User: The target is an archaeal FAD-binding FR-type domain-containing protein.

Target sequence: MTENTIRTVKIQNIVAECLGVKTFTFNNINAKTPKPGQFVMIWVPGVDEVPMSLSDFDDKGNWAITVKNVGECTKALHDLKVGAYIGVRGPLGNHFKLPADKSKKIILIGGRLGTAAIKFLATKLNNTNIKFHLIYGLVYEKDAIFVKDFLKFDLNNSDINLCIDFDDENVEDSTIEKYYKSKFNERPHNT

Starting binder: MTYVFIDLTEDGISFYFIIDGDKVIESYINAPPDPEKTEEELEERHERMKKLALKIAKIVRENL

The two are predicted to dock like this:
């Protein structure tokens, strides 16, 4: 089976991460195993095809995508219910490769600009007992996603910094220092 | 010494970086085909994202 083969899959689970963001899980066990950083093309029947970064993969062949409702195709996807069918093509694209020097510490940086691939990578590192430090920057509390997953990583000896009040796509020194000093003293708003 | 992994996503295009110290040791672009975007535009975005990634990594390195 190749990455160019479209597979019809059934949506098994939908999680509302925050307003306008949902994670969809489907089994795609017969496809090539995806790696963090890869994406899929999602075909929403009768609408269009849209690229989505993979946000998770498990040992049971379950894949996850996390979809922000921003247009016609993503709105149609958000209107689907568990049990609905979609088309999936992938995994596609490049992926993160772990550097050979295992003596070095790993820092993952995710947030407003990109989080799905970093979440997938963090999950893989956690499941293979590779230690990492995750810095997750947010602009608004209402945009927080994956918080329960990130807190779970911290409980497994990963260092997780959850930073709130990041207001600019361009990072400045004072902004990042505030984020690092703003550890898990208060849980972000979770809806 | 520390590797920094960054995902910078803009307009559905993902720019991935692995940074060791002050150097990008790996980078790549995951972009679906778009006939309205040229290789020159993608390379310009990639360079802009690389500068941003190096800035972020420097700040992270100096505060950890």
């Amino acid at each position: 089976m190749t990455e160019n083969t479209i597979r019809t899959v059934k949506i098994q689970n939908i999680v509302a991460e925050c307003l306008g963001v949902k994670t969809f899980t489907f089994n795609n066990i017969n496809a090539k195993t995806p790696k963090p950083g890869q994406f899929v093309m999602i075909w929403v029947p009768g609408v269009d095809e849209v690229p989505m970064s993979l946000s998770d993969f498990d040992d049971k062949g379950n894949w996850a995508i996390t979809v922000k409702n921003v247009g016609e195709c993503t709105k149609a996807l958000h209107d689907l219910k568990v049990g609905a069918y979609i088309g999936v093509r992938g995994p596609l694209g490049n992926h993160f490769k772990l550097p050979a020097d295992k003596s070095k510490k790993i820092i993952l940086i995710g947030g407003r600009l990109g989080t799905a691939a970093i979440k997938f990578l963090a999950t893989k590192l956690n499941n293979t007992n590779i230690k990492f430090h995750l810095i997750y920057g947010l602009v608004y509390e209402k945009d927080a996603i994956f918080v329960k997953d990130f807190l779970k990583f911290d409980l497994n000896n990963s260092d997780i910094n959850l930073c709130i009040d990041f207001d600019d796509e361009n990072v400045e020194d004072s902004t990042i220092e505030k984020y690092y000093k703003s550890k898990f003293n208060e849980r972000p708003h979770n809806t | 010494m520390t590797y920094v992994f960054i995902d910078l996503t803009e307009d559905g295009i993902s720019f991935y970086f692995i940074i060791d110290g002050d150097k990008v040791i790996e980078s790549y672009i995951n972009a679906p085909p778009d006939p309205e975007k040229t290789e020159e535009e993608l390379e310009e975005r990639h360079e802009r994202m690389k500068k941003l990634a190096l800035k972020i990594a420097k700040i992270v390195r100096e505060n950890l």

All structures and effects discussed here are predictions, and none comes from a measurement.

Is binding lost with N30->L in the binder?

Model: No, it's predicted to improve. On the binder's third strand, N30 hydrogen-bonds to the backbone of target G37 and N94 and lies against F39, G93 and N94. Leucine gives up those bonds and settles against target F39, P51 and M52. These side chains are nonpolar, which probably makes leucine a better match than a polar amide. This variant becomes the reference, the design that further mutations are made from and compared with.

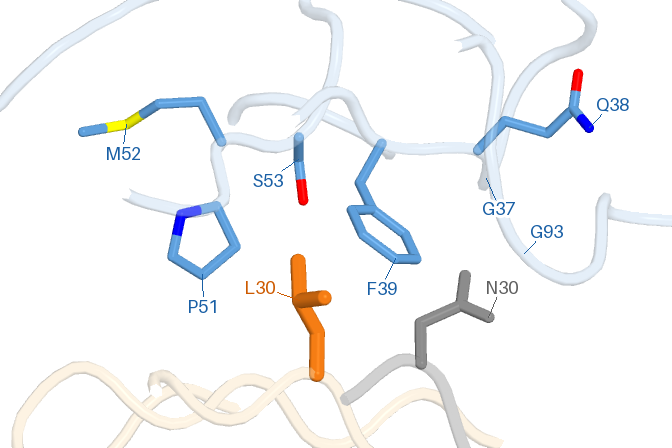
Binder N30->L near target F39, P51 and M52, with the old side chain gray, the new one orange and target residues blue. The close-ups each come from a single predicted structure, whose polar contacts are dashed; the description keeps to bonds found in a majority of the models.

User: Would D7->N disrupt binding to the target?

Model: No, predicted binding looks undisturbed. On the binder's first strand, D7 makes backbone hydrogen bonds with target I109 and G114. Asparagine keeps the I109 bond and still bonds to the backbone of G114, though it loses contact with target I118. The two side chains have similar shapes, and the negative charge seems dispensable. The reference keeps D7.

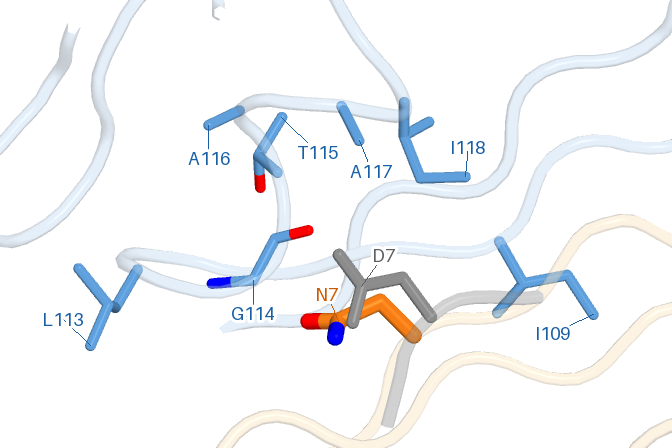
Binder D7->N beside target I109 and the stretch from L113 to I118.

User: Does V4->Y make this a better or a worse binder?

Model: A worse binder, by prediction. V4 sits on the first strand against target I107 and I109, while tyrosine keeps only the I107 contact. The binder residues on either side hydrogen-bond to the target's strand, backbone to backbone, which probably leaves a large ring little freedom to fit where the compact valine does. V4 stays.

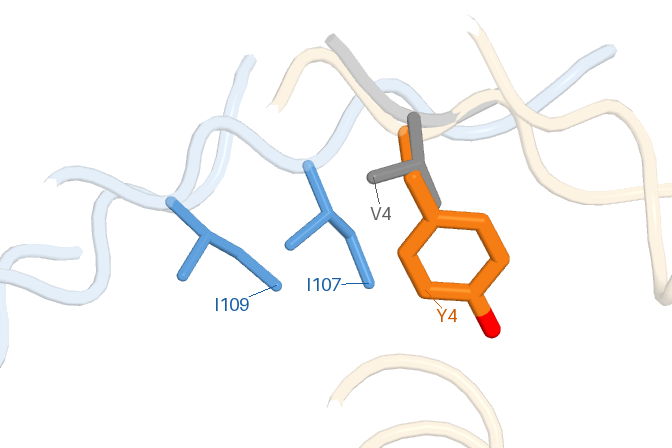
Binder V4->Y with target I107 and I109.

User: What would you expect from E26->I?

Model: Expect much weaker binding. Neither glutamate nor isoleucine at this third-strand position has a lasting contact with the target, so direct contacts don't explain the drop. The binder shifts, its D20 loses a salt bridge to target K104, and its Y16 parts from target S53 and A117. The effect may be indirect, through the shape or placement of the binder's sheet. The reference keeps E26.

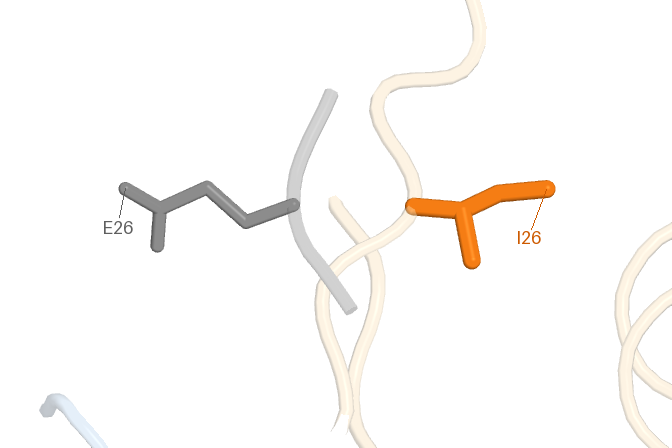
Binder E26->I, with the old binder laid onto the new pose and no target residue near enough to draw.

User: Is binding worse or better with Y16->K and I56->G together?

Model: Neither; it's predicted to be about unchanged. On the second strand, lysine keeps the tyrosine's hydrogen bond to target S53 and its contact with F96, but not with A117. A long carbon chain with a polar tip can plausibly do much of tyrosine's job. In the binder's helix, I56 rests against target I109 and I176, whereas glycine only grazes I109. The pair is tolerated despite that lost packing, but neither mutation is carried forward.

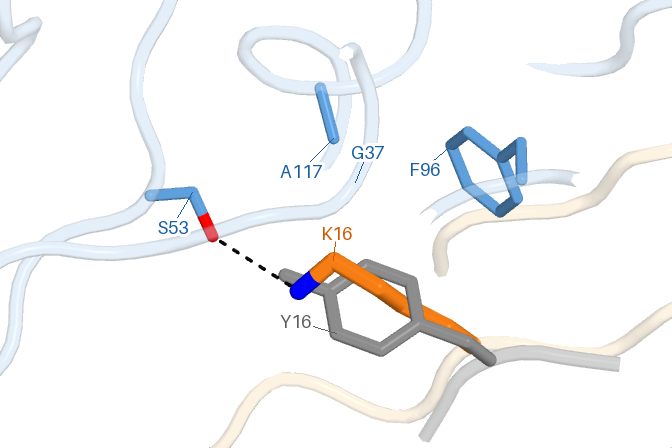
Binder Y16->K among target G37, S53, F96 and A117.

User: Is binding lost with F5->L?

Model: No, it's preserved in the prediction. F5, on the first strand, nestles among target F96, K97, L98, I106 and L121. Leucine touches F96, L108 and L121 and retains the backbone hydrogen bonds to target I107 and I109. This largely hydrophobic patch apparently accepts an aliphatic side chain as well as a ring. The reference keeps F5.

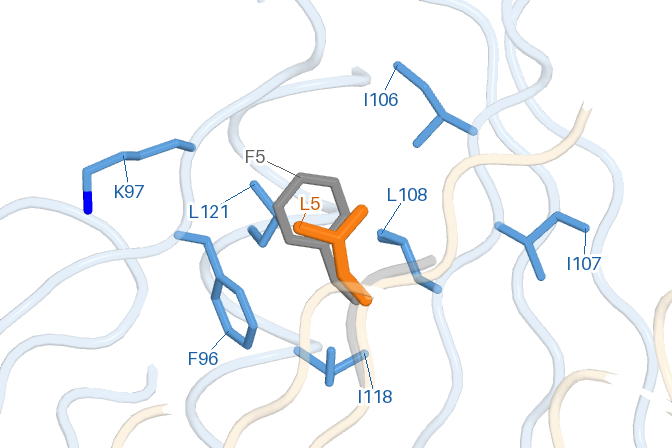
Binder F5->L with target F96, I106, L108 and L121.

User: Would I56->Q disrupt binding to the target?

Model: No, modelled binding holds steady. Glutamine at this helix position still meets target I109 but loses the isoleucine's contact with I176. Together with the earlier variant containing glycine here, that suggests the interface doesn't depend on a large hydrophobic side chain at position 56. The reference is unchanged.

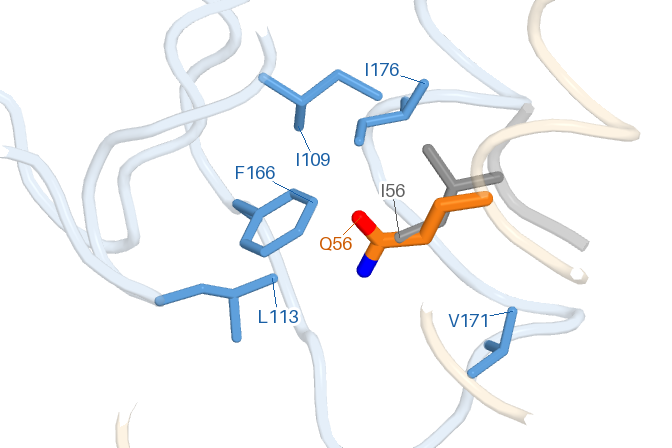
Binder I56->Q near target I109, V171 and I176.

User: Do M1->D and I25->V together make a better or a worse binder?

Model: A better binder, as computed. At the binder's N-terminus, M1 has a backbone hydrogen bond with target K105, while aspartate only brushes K104 and K105. Position 25, on the third strand, has no persistent target contact as either residue. The binder shifts, bringing its T2 against target K105, its Y3 against K104 and its F5 against L108, while its Y16 loses the bond to target S53.

A negative charge may suit the nearby lysines, but no salt bridge to D1 appears, and neither mutation can be credited alone. Both enter the new reference.

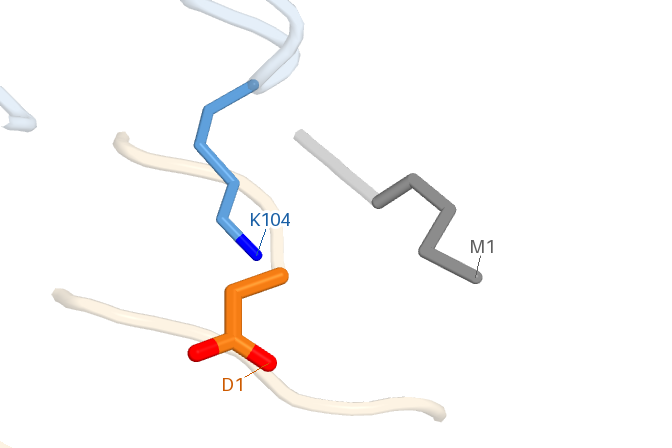
Binder M1->D beside target K104.

User: What would you expect from T9->E with A31->V?

Model: Expect roughly unchanged binding. Both are in binder loops. T9 makes backbone hydrogen bonds with target L113 and G114; glutamate keeps the first, loses the second and adds a salt bridge to target K68. A31 has no regular partner on the target, and valine only skims P51. The binder also shifts, and the gains and losses may cancel, especially as surface salt bridges compete with water. Neither mutation is kept.

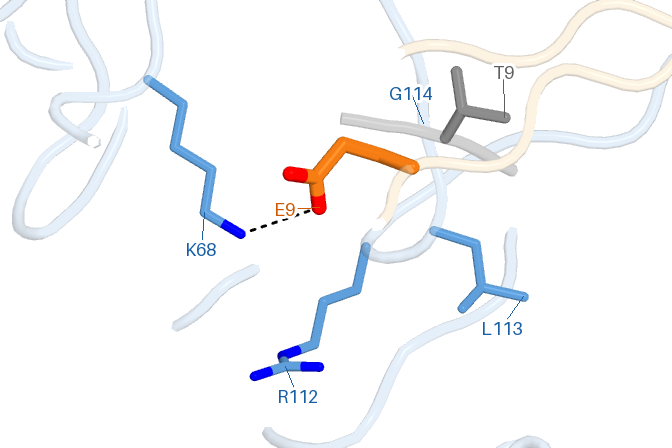
Binder T9->E with target K68, R112, L113 and G114.

User: Is binding worse or better with V4->P?

Model: Far worse, in the prediction. The valine's contacts with target I107 and I109 vanish, and proline makes no lasting replacement. The binder moves, and its neighbouring Y3 loses the backbone hydrogen bonds to target K105 and I107. Proline lacks an amide hydrogen and restricts the backbone, so it probably distorts the strand that pairs with the target. V4 stays.

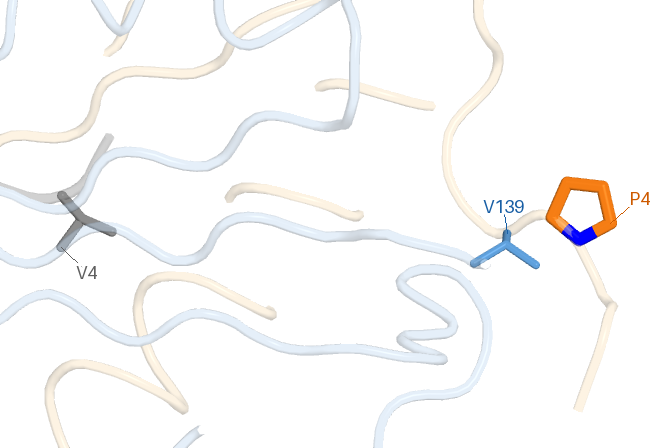
Binder V4->P and target V139, with the old binder laid onto the new pose.

User: Is binding lost with D7->N plus R48->K?

Model: No, it's expected to be preserved. Asparagine keeps the backbone bond to target I109 and the contacts with G114 and I118, but loses the backbone bond to G111 as the binder shifts. In the helix, R48 forms a salt bridge with target E169 that the shorter lysine doesn't maintain. Since D7->N alone makes little difference in an earlier reference, that bridge is probably not essential. The reference stays as it is.

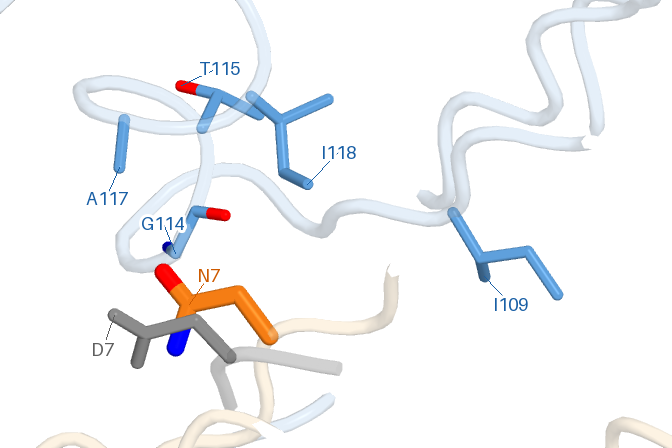
Binder D7->N near target I109, G114 and I118.

User: Would Y16->K on its own disrupt binding?

Model: No, computed binding is about the same. In the current reference, binder Y16 lies against target F96 and K97. With some repositioning of the binder, lysine touches target F96 and A117 and hydrogen-bonds to S53. The new contacts seem to be an even exchange for the old, and Y16 is retained.

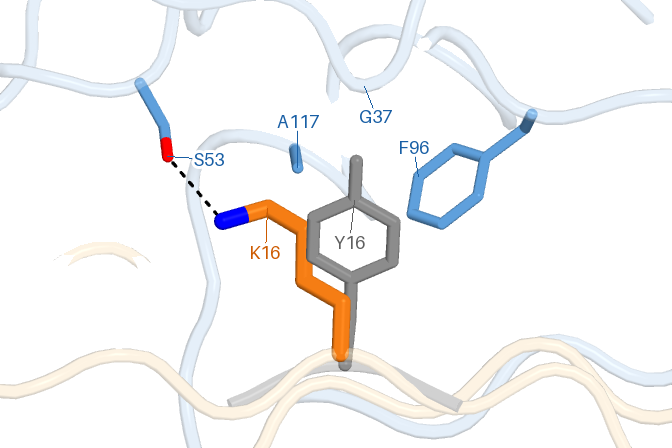
Binder Y16->K near target S53, F96 and A117, with the old binder laid onto the new pose.

User: Does K55->R make this a better or a worse binder?

Model: Neither; it's predicted to stay comparable. From the helix, K55 forms a salt bridge with target D173 and leans on I176. Arginine keeps the bridge and swaps that packing for hydrogen bonds to the backbone of target E169 and V171. Either residue supplies a positive charge, and the added bonds may do little more than replace bonds to water. The reference keeps K55.

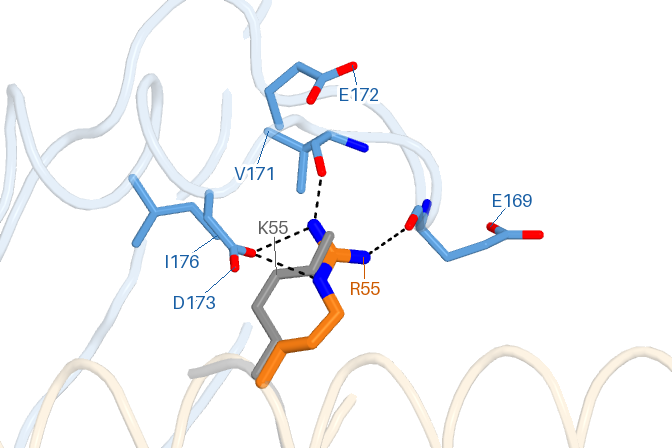
Binder K55->R with target E169, V171, D173 and I176.

User: What would you expect from L8->A combined with G12->R?

Model: Expect weaker binding. Both lie in the loop after the binder's first strand. L8 fits against target I109, G110, G111, F166 and D168, whereas alanine makes only a glancing contact with L113. G12 just reaches target S53, and arginine rests on P51. Binder E10 also loses its salt bridge to target K68. Losing the leucine's packing is a plausible cause, but so is fitting a bulky arginine into the loop, and this variant can't separate them. Neither is kept.

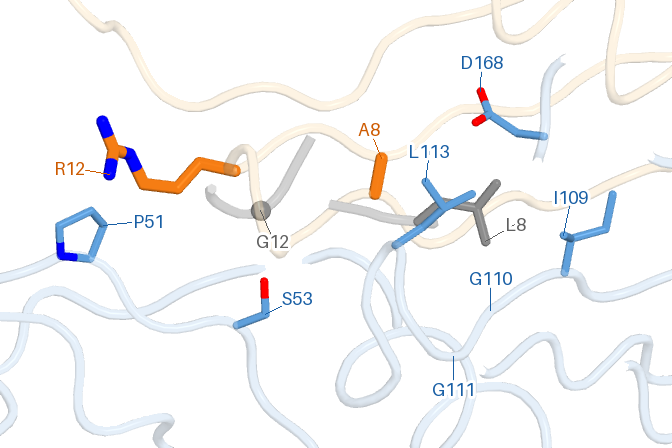
Binder L8->A and G12->R with target P51, S53, I109, L113 and D168.

User: Is binding worse or better with G12->A?

Model: Better, according to the prediction. Where glycine has only a faint contact with target S53, alanine sits against P51 and M52. Its methyl group probably fills a small nonpolar space, and it may also make the loop less flexible. Nearby, binder D7 gains a contact with target T115 and a hydrogen bond to the backbone of A116, while losing its bond to G111.

The salt bridge from binder E10 to target K68 disappears here too, so its loss alone is unlikely to explain the previous variant. G12->A joins the reference.

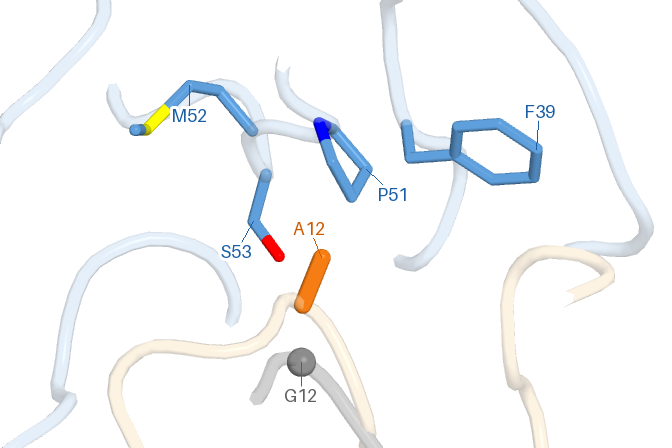
Binder G12->A beside target F39, P51, M52 and S53.

User: Is binding lost with V60->P?

Model: Yes, predicted binding declines sharply. V60, late in the binder's helix, sits against target I107, H133 and Y180. Proline has no sustained target contact, and the binder adopts a different pose. Proline interrupts a helix's backbone hydrogen bonds, so the damage probably extends beyond the missing valine contacts. V60 stays.

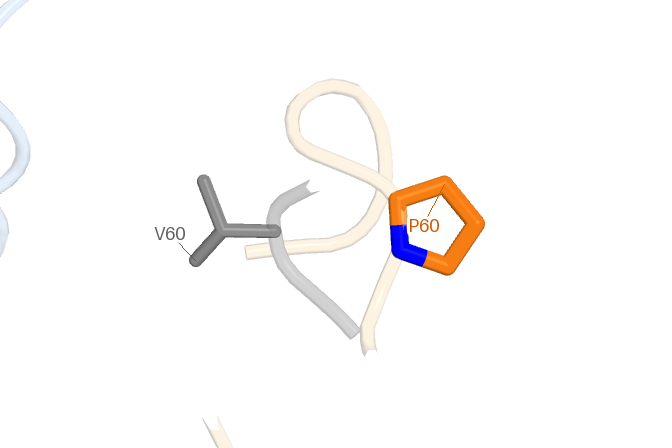
Binder V60->P, with the old binder laid onto the new pose and no target residue near enough to draw.

User: Would Y16->E disrupt binding to the target?

Model: No, modelled binding looks undisturbed. Glutamate loses the tyrosine's contact with target F96, but stays against K97 and hydrogen-bonds to its backbone. Binder Y28 also comes to touch target K97. With tyrosine, lysine and glutamate all comparable, position 16 appears to need neither a ring nor a particular charge. The reference keeps Y16.

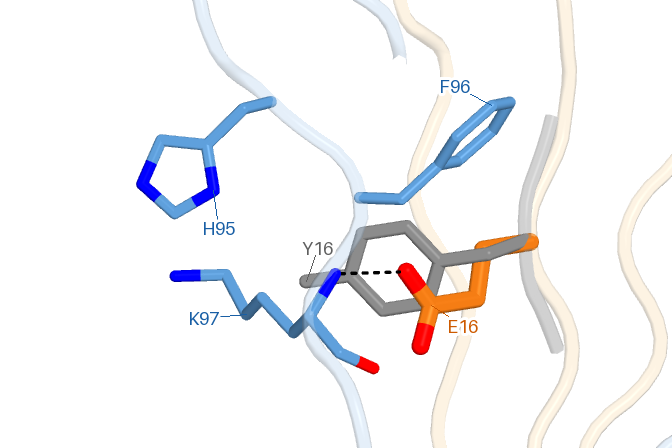
Binder Y16->E with target H95, F96 and K97.

User: Which design is best overall?

Model: The one carrying M1->D, G12->A, I25->V and N30->L. It is predicted to be a far better binder than the starting design, and its interface is modelled with confidence.

Its sequence: DTYVFIDLTEDAISFYFIIDGDKVVESYILAPPDPEKTEEELEERHERMKKLALKIAKIVRENL

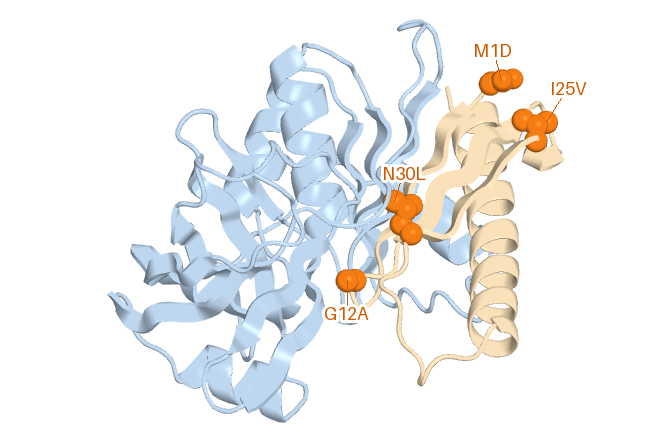
The whole final complex, with the target pale blue, the binder pale orange and side chains that differ from the start as orange spheres.

User: What does this target want from a binder?

Model: The predictions favor a first strand that pairs with the target's own, through backbone hydrogen bonds from binder Y3, F5 and D7 to target K105, I107 and I109. Along it, they favor compact valine at position 4, and accept phenylalanine or leucine at 5 and aspartate or asparagine at 7. In the following loop, the well-packed L8 looks worth keeping, though its contribution isn't isolated.

The clearest predicted gains come from nonpolar side chains: alanine at binder position 12, against target P51 and M52, and leucine at 30, which in the final design lies against target G37, N94, H95 and F96. Binder D1 and V25 are favored as a pair. In the helix, V60 meets target I107, H133 and Y180, and either lysine or arginine at 55 pairs with target D173. Binder positions 16 and 56 are permissive, and extra polar contacts at 9 or 55 bring no evident gain.

The predictions argue against proline in the pairing strand or the helix, tyrosine at position 4, and shrinking L8 while enlarging position 12 to arginine. They also disfavor isoleucine in place of binder E26, even though that residue has no lasting contact with the target.